Designing a minibinder against an archaeal prefoldin beta subunit

A methionine near the C-terminus of prefoldin subunit beta, from Candidatus Pacearchaeota, lay at the heart of the site studied here. Around it were the target's two terminal helices and a short tail. The binder was a helical protein of 72 residues. All structures and all shifts in binding came from computation, and none was measured.

Target sequence, possibly one domain of the full protein: MNLDQKTTQKIQELQLTEQNLQNFSLQKQSIQVEINEIVNALTEISKTKDDVFRVLGGIMIKANKEDLKKELEDKQKVLEIRINSFDKQEKMLEEKSQKLREELNEAMKNIPINQ

Starting design: MSAEELIELADRLERLAIRVFDDGEERREVVSELEELKEELKSGPASEAMLDRIWSQLLRLWGEILQYARNN

Modelled complex:
């Protein structure tokens, strides 16, 4: 395998690694938005004396406040665990990306131009 | 890399592209993109984010040149 093939493979690996990092970042943003919505809902449930409702299949169904609060809190915990898992995966990919970038940066400095 | 080093790298890639690509649209597209990146580097203060983005674009262009050389 010559240097051009090895270099091409490293470039492709870095591009894939950085694409995966972007995908994890987008998934974390989506989860954070969902967590924020849960926090807002929990706040409104605590403030109101009125009935609360959930949407099931496009209709609104009256819900027990304490049951809904527990359900939202449990969902928040699950989502926070998922963010932590994505954080761990991102750290591994960031280390790989940094190593690949360093290797490719050195290779780019040595591109032959006198031929 | 500094802005100056990236300009030098873009010059090297341009020379490589001229050697590797046949005279045609693919060569012109790669050379044009390299010239635009050099102009961006020359046109004002370089932020760290700008330098990182241009570095990544130069890496992509280098990969395209290598892939063309392998296929042709």
């Amino acid at each position: 395998m010559n240097l051009d093939q090895k270099t091409t493979q490293k470039i492709q690996e870095l591009q894939l690694t950085e694409q995966n990092l972007q995908n994890f970042s987008l998934q974390k943003q989506s989860i954070q938005v969902e967590i924020n919505e849960i926090v807002n809902a929990l706040t409104e449930i605590s403030k109101t004396k009125d009935d609360v409702f959930r949407v099931l299949g496009g209709i609104m169904i009256k819900a027990n406040k304490e049951d809904l609060k527990k359900e939202l809190e449990d969902k928040q915990k699950v989502l926070e665990i998922r963010i932590n898992s994505f954080d761990k995966q991102e750290k591994m990919l960031e280390e790989k990306s940094q190593k690949l970038r360093e290797e490719l940066n050195e290779a780019m400095k040595n591109i032959p131009i006198n031929q | 890399m500094s802005a100056e080093e990236l300009i030098e790298l873009a010059d090297r890639l341009e020379r490589l592209a001229i050697r590797v690509f046949d005279d045609g649209e693919e060569r012109r597209e790669v050379v044009s993109e390299l010239e635009e990146l050099k102009e961006e580097l020359k046109s004002g203060p370089a932020s760290e984010a700008m330098l990182d983005r241009i570095w990544s674009q130069l890496l992509r262009l280098w990969g395209e040149i290598l892939q063309y050389a392998r296929n042709n």

That methionine, M108, formed a hydrophobic surface with the target's I11, L14, L104, A107 and I111. The binder's third helix lay on this surface, while its first helix followed the tail from I111 to Q115. Each candidate was compared with the working design, the best found up to that point.

(1) The first change was R19H, in the binder's first helix, where the arginine lay against the target's Q115 and hydrogen-bonded to its backbone. Predicted binding was essentially unchanged, and the starting design was retained. The histidine made no lasting contact with the target, which suggested that this hold on the tip of the tail contributed little.

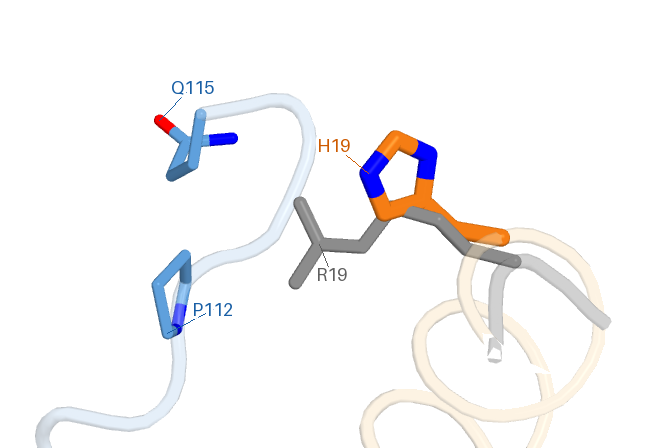
R19H near the target's P112 and Q115, with the old side chain in gray, the new one in orange and target residues in blue. These views use one predicted model apiece and draw its polar contacts as dashes; some don't hold up in repeat predictions, and the text doesn't count them.

(2) R15L replaced a first-helix arginine that rested on the target's I113. The change was predicted to be harmless but brought no advantage, so it was not adopted. Leucine met the same isoleucine, implying that the contact needed only a nonpolar surface and could do without the charge.

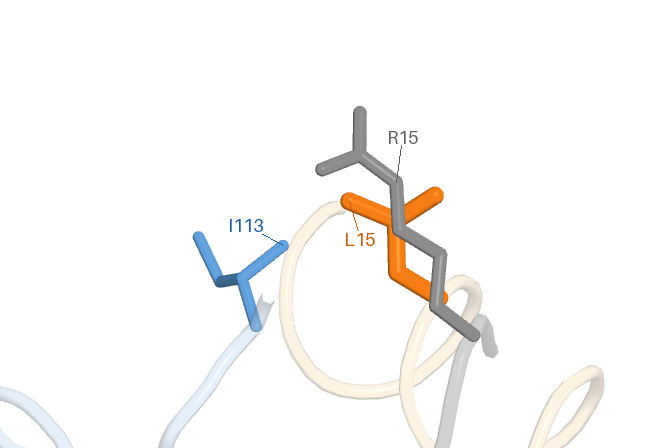
R15L beside the target's I113.

(3) The next candidate carried R12E+L13W+R60T+W62Y. The binder's R12 had hydrogen-bonded to the backbone of the target's K109 and I111 and leaned on I113, while L13 touched I111. In the third helix, R60 grazed the target's Q15, and W62 lay across T7, I11, A107, M108 and I111. This candidate scored far below the working design and was discarded. It could not be placed reliably on the target, so its contacts were unknown. Glutamate cannot donate arginine's hydrogen bonds, and tryptophan may have crowded position 13, but no one change could be blamed.

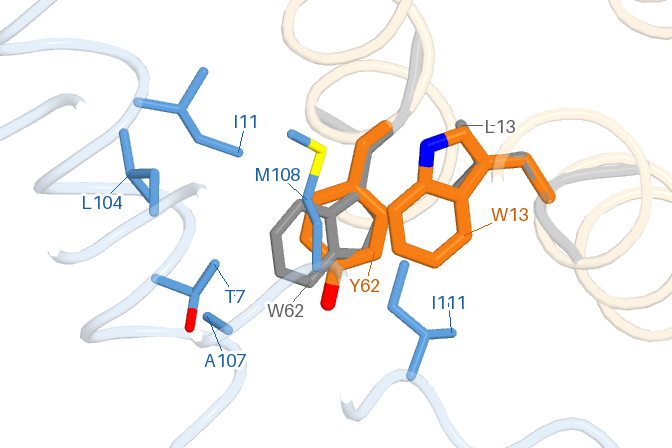
W62Y and L13W, laid onto the earlier design's pose, with the target's T7, I11, L104, A107, M108 and I111.

(4) R12M+L16R+W55F+L66I altered both contacting helices. Besides R12, with its bonds to the target's backbone, it replaced L16, which brushed the target's I111, and L66, which rested on T7. It also replaced W55, which covered the target's L14, R101, N105 and M108 and hydrogen-bonded to N105. By the model, the candidate was much less likely to bind, and it was set aside. No dependable arrangement of the complex emerged. The loss of hydrogen-bond donors at positions 12 and 55 was a plausible cause, as was a new charge beside I111.

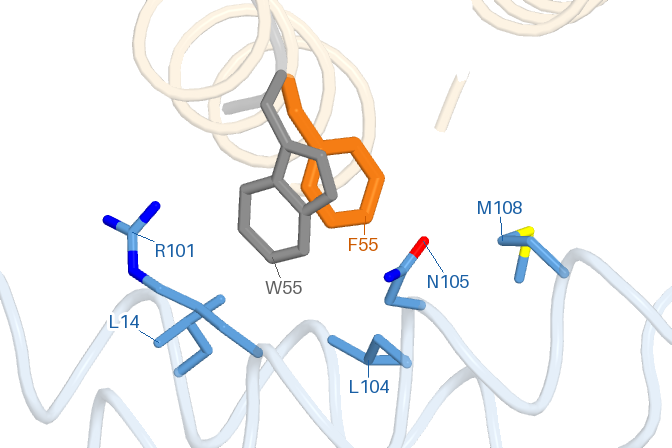
W55F among the target's L14, R101, L104, N105 and M108.

(5) R15A shortened the binder arginine that lay on the target's I113. Predicted binding was improved, and this candidate became the working design. Alanine still reached I113. The binder's L9 gained contact with the target's K109 and R12 packed against I111, although L59 drew away from M108. Since leucine had brought no gain here, the benefit probably came from small size, which may have let the tail settle closer to the first helix.

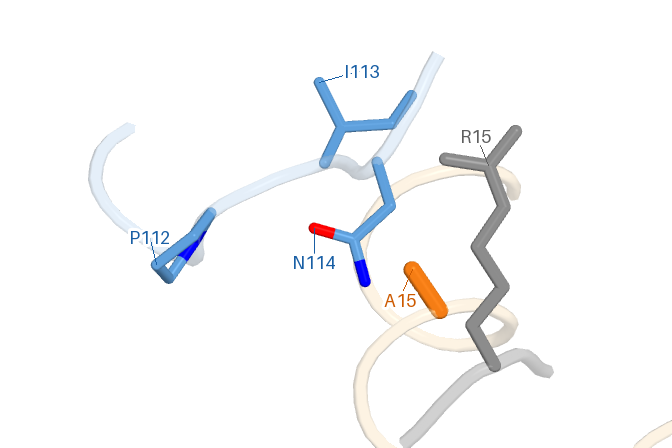
R15A with the target's P112, I113 and N114.

(6) L13E+R19E+L66V+R70E came next. In the first helix, L13 lightly touched the target's M108 and I111, and R19 now hydrogen-bonded to the backbone of P112. In the third, L66 lay on the target's D4 and T7, and R70 skimmed Q5. The combination was predicted to be very harmful and was dropped. The model found no convincing position for the binder. Acidic side chains next to the hydrophobic surface and near D4 may have been unfavorable, though their separate effects were not resolved.

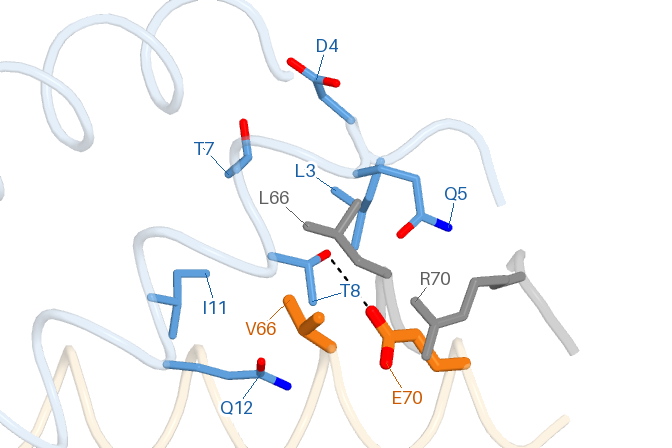
L66V and R70E near the target's L3, D4, Q5, T7, T8, I11 and Q12.

(7) P45R changed a binder loop residue that had no persistent contact with the target. The candidate scored level with the working design, which stayed in place. The arginine was likewise out of contact, and its distance from the interface probably explained the lack of effect.

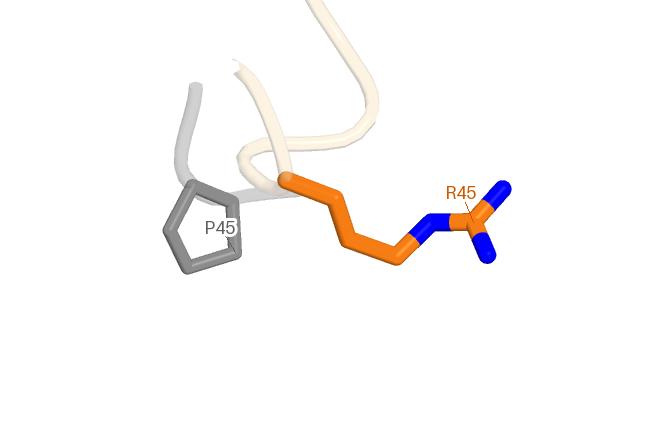
P45R, with no target residue near enough to be drawn.

(8) R19K exchanged one basic residue for another where the binder hydrogen-bonded to the backbone of the target's P112. Predicted binding was reduced, so arginine was kept. Lysine only grazed the target's N114. The binder's L9 and A15 lost K109 and I113 respectively, while L13 gained I111 and L59 regained M108. Charge alone was evidently insufficient. Histidine had been tolerated here, but before R15A and when the bond went to Q115, so the arginine may have mattered more once the tail had shifted.

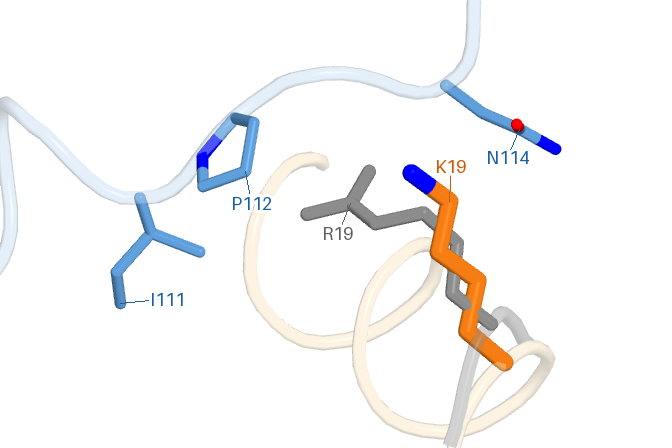
R19K beside the target's I111, P112 and N114.

(9) A15F put an aromatic ring in place of the binder alanine that touched the target's I113. It scored below the working design and was not carried forward. Phenylalanine reached both I113 and N114, but the binder's R19 lost its bond to P112 and L9 lost K109. The ring probably displaced the tail, consistent with a preference for a small residue here.

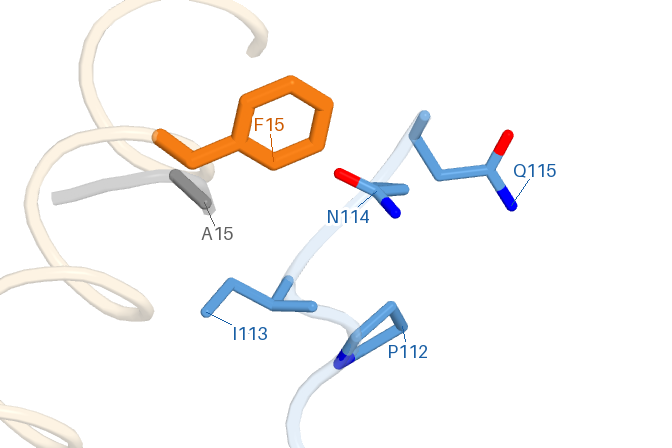
A15F with the target's P112, I113, N114 and Q115.

(10) R12Y altered only the binder arginine that bonded to the backbone of the target's K109 and I111 and packed against both residues and I113. The model rated this candidate less likely to bind, and R12 stayed. Tyrosine lay on M108 and I113 without those bonds, and the binder's L9, L16 and R19 lost their holds on K109, I111 and P112. New contacts in the third helix, from W55 to the target's E18 and from L59 to L14 and Q15, did not compensate. Arginine seemed suited to securing the exposed backbone where the target's helix ended.

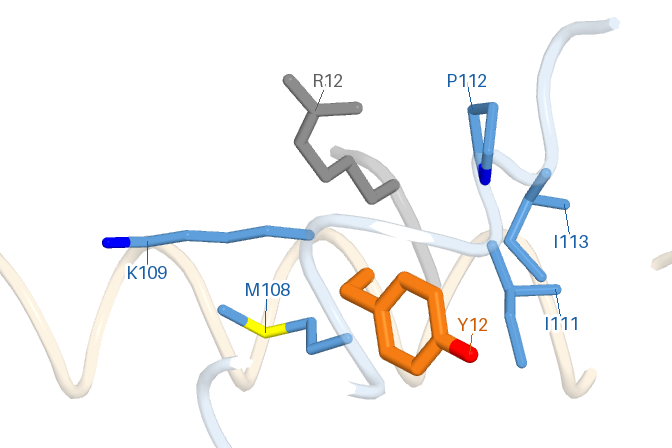
R12Y among the target's M108, K109, I111, P112 and I113.

(11) A69K lengthened a residue near the end of the binder's third helix that had made no steady contact with the target. The change was predicted to be helpful and entered the working design. Lysine packed against the target's D4 and formed a salt bridge with it, while the binder's L13 settled onto M108. The charge pair probably anchored this edge of the interface, which alanine had been too short to reach.

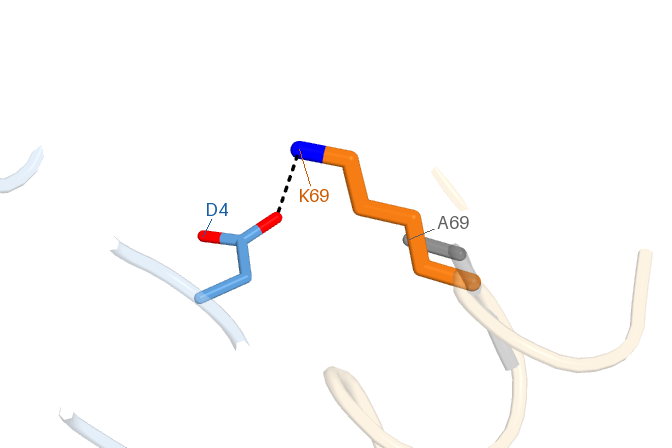
A69K and the target's D4.

(12) R70M replaced the neighboring binder arginine, which only brushed the target's Q5. Predicted binding stayed about the same, and the change was not taken up. Methionine spread over the target's D4, Q5 and T8, but added packing on this polar rim was apparently worth little.

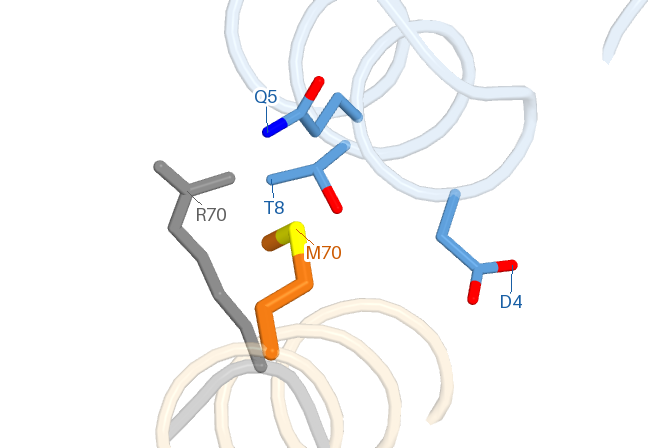
R70M near the target's D4, Q5 and T8.

(13) S56M+L59V+R60A+W62F remodelled the middle of the third helix. At this stage S56 grazed the target's R101, L59 lay on I11 and L104, R60 had no regular partner, and W62 spanned T7, I11, A107, M108 and I111. The candidate was more likely to bind, by the model, and became the working design with all four changes. M56 reached the target's L14, V59 sat on I11 and M108, A60 lightly touched Q15, and F62 kept the tryptophan's partners. Smaller residues at 59 and 62 with a longer nonpolar one at 56 may have fitted the hydrophobic surface more closely, but the gain could be assigned only to the set.

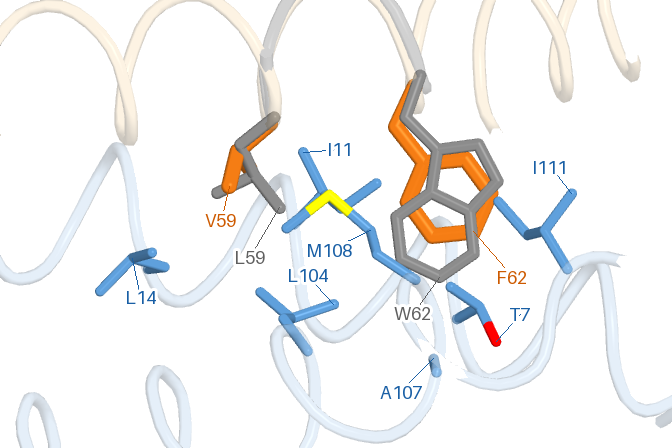
W62F and L59V against the target's T7, I11, L14, L104, A107, M108 and I111.

(14) R12Q+L13T+A15G+D52F changed the binder's backbone-bonding R12, along with L13 on the target's M108, A15 on I113, and D52, which formed a salt bridge with R101. Predicted binding fell, and the working design was retained. Q12 merely skimmed the target's M108, K109 and I111, while T13 and G15 made no steady contact. F52 packed on E18 and R101 but could not pair charges. The binder's R19, F62 and L66 also lost Q115, I11 and D4 respectively. A looser hold on the tail was a likely cause, although the lost salt bridge may have contributed.

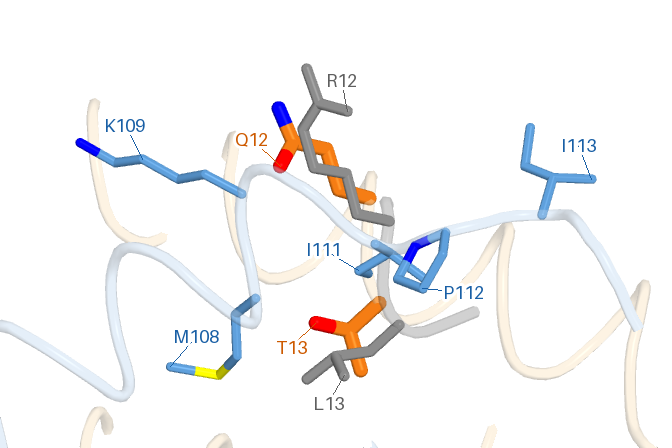
R12Q and L13T with the target's M108, K109, I111, P112 and I113.

(15) Q67E added a negative charge at a third-helix position that only just reached the target's T8. It was predicted to be harmless, with no benefit, and was left out. Glutamate did not stay in contact with the target, so the position appeared to be peripheral.

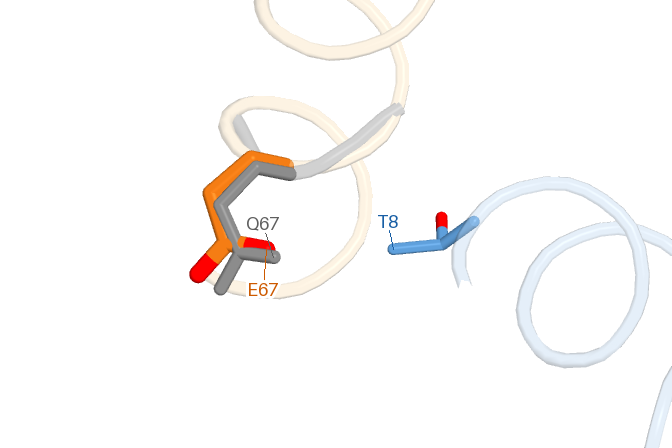
Q67E near the target's T8.

(16) L9I swapped a first-helix leucine, lying on the target's M108 and K109, for its isomer. The candidate scored neither clearly above nor clearly below the working design, and leucine remained. Isoleucine kept both contacts, although the binder's L13 lost M108. Either branched hydrophobic residue seemed adequate here.

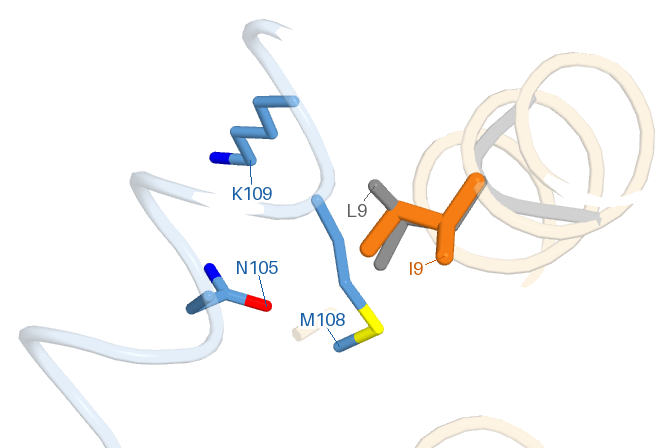
L9I beside the target's N105, M108 and K109.

The best design overall was the one reached with candidate 13, carrying R15A+S56M+L59V+R60A+W62F+A69K. It scored far above the starting design, and its interface was predicted with confidence.

Final design: MSAEELIELADRLEALAIRVFDDGEERREVVSELEELKEELKSGPASEAMLDRIWMQLVALFGEILQYKRNN

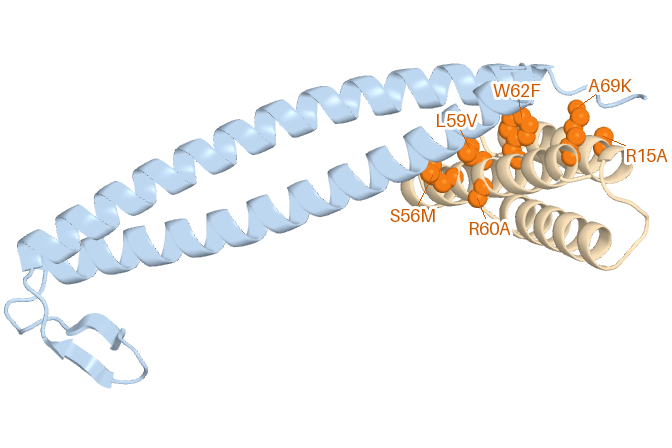
The final complex, with the target in pale blue, the binder in pale orange and side chains that differ from the start as orange spheres.

The predictions favored a binder that covered the target's hydrophobic surface around M108 with nonpolar side chains. In the final design these were L9, L13 and L16 in the first helix and W55, M56, V59, F62 and L66 in the third, though most were never tested singly. Along the tail, the model preferred arginine at binder position 12 to bond with the target's backbone, a small residue at 15 against I113 and, once that alanine was present, arginine over lysine at 19. At the edges, lysine at 69 was favored opposite the target's D4, and D52 paired with R101, although the value of that pair was not isolated.

The changes to avoid, on these predictions, were replacing R12, since every candidate that did so scored lower, and placing a bulky ring at 15. Acidic residues beside the hydrophobic surface were also suspect, but only on the evidence of combined changes. Changes at the peripheral positions 45, 67 and 70 offered no predicted gain, even where they added contact.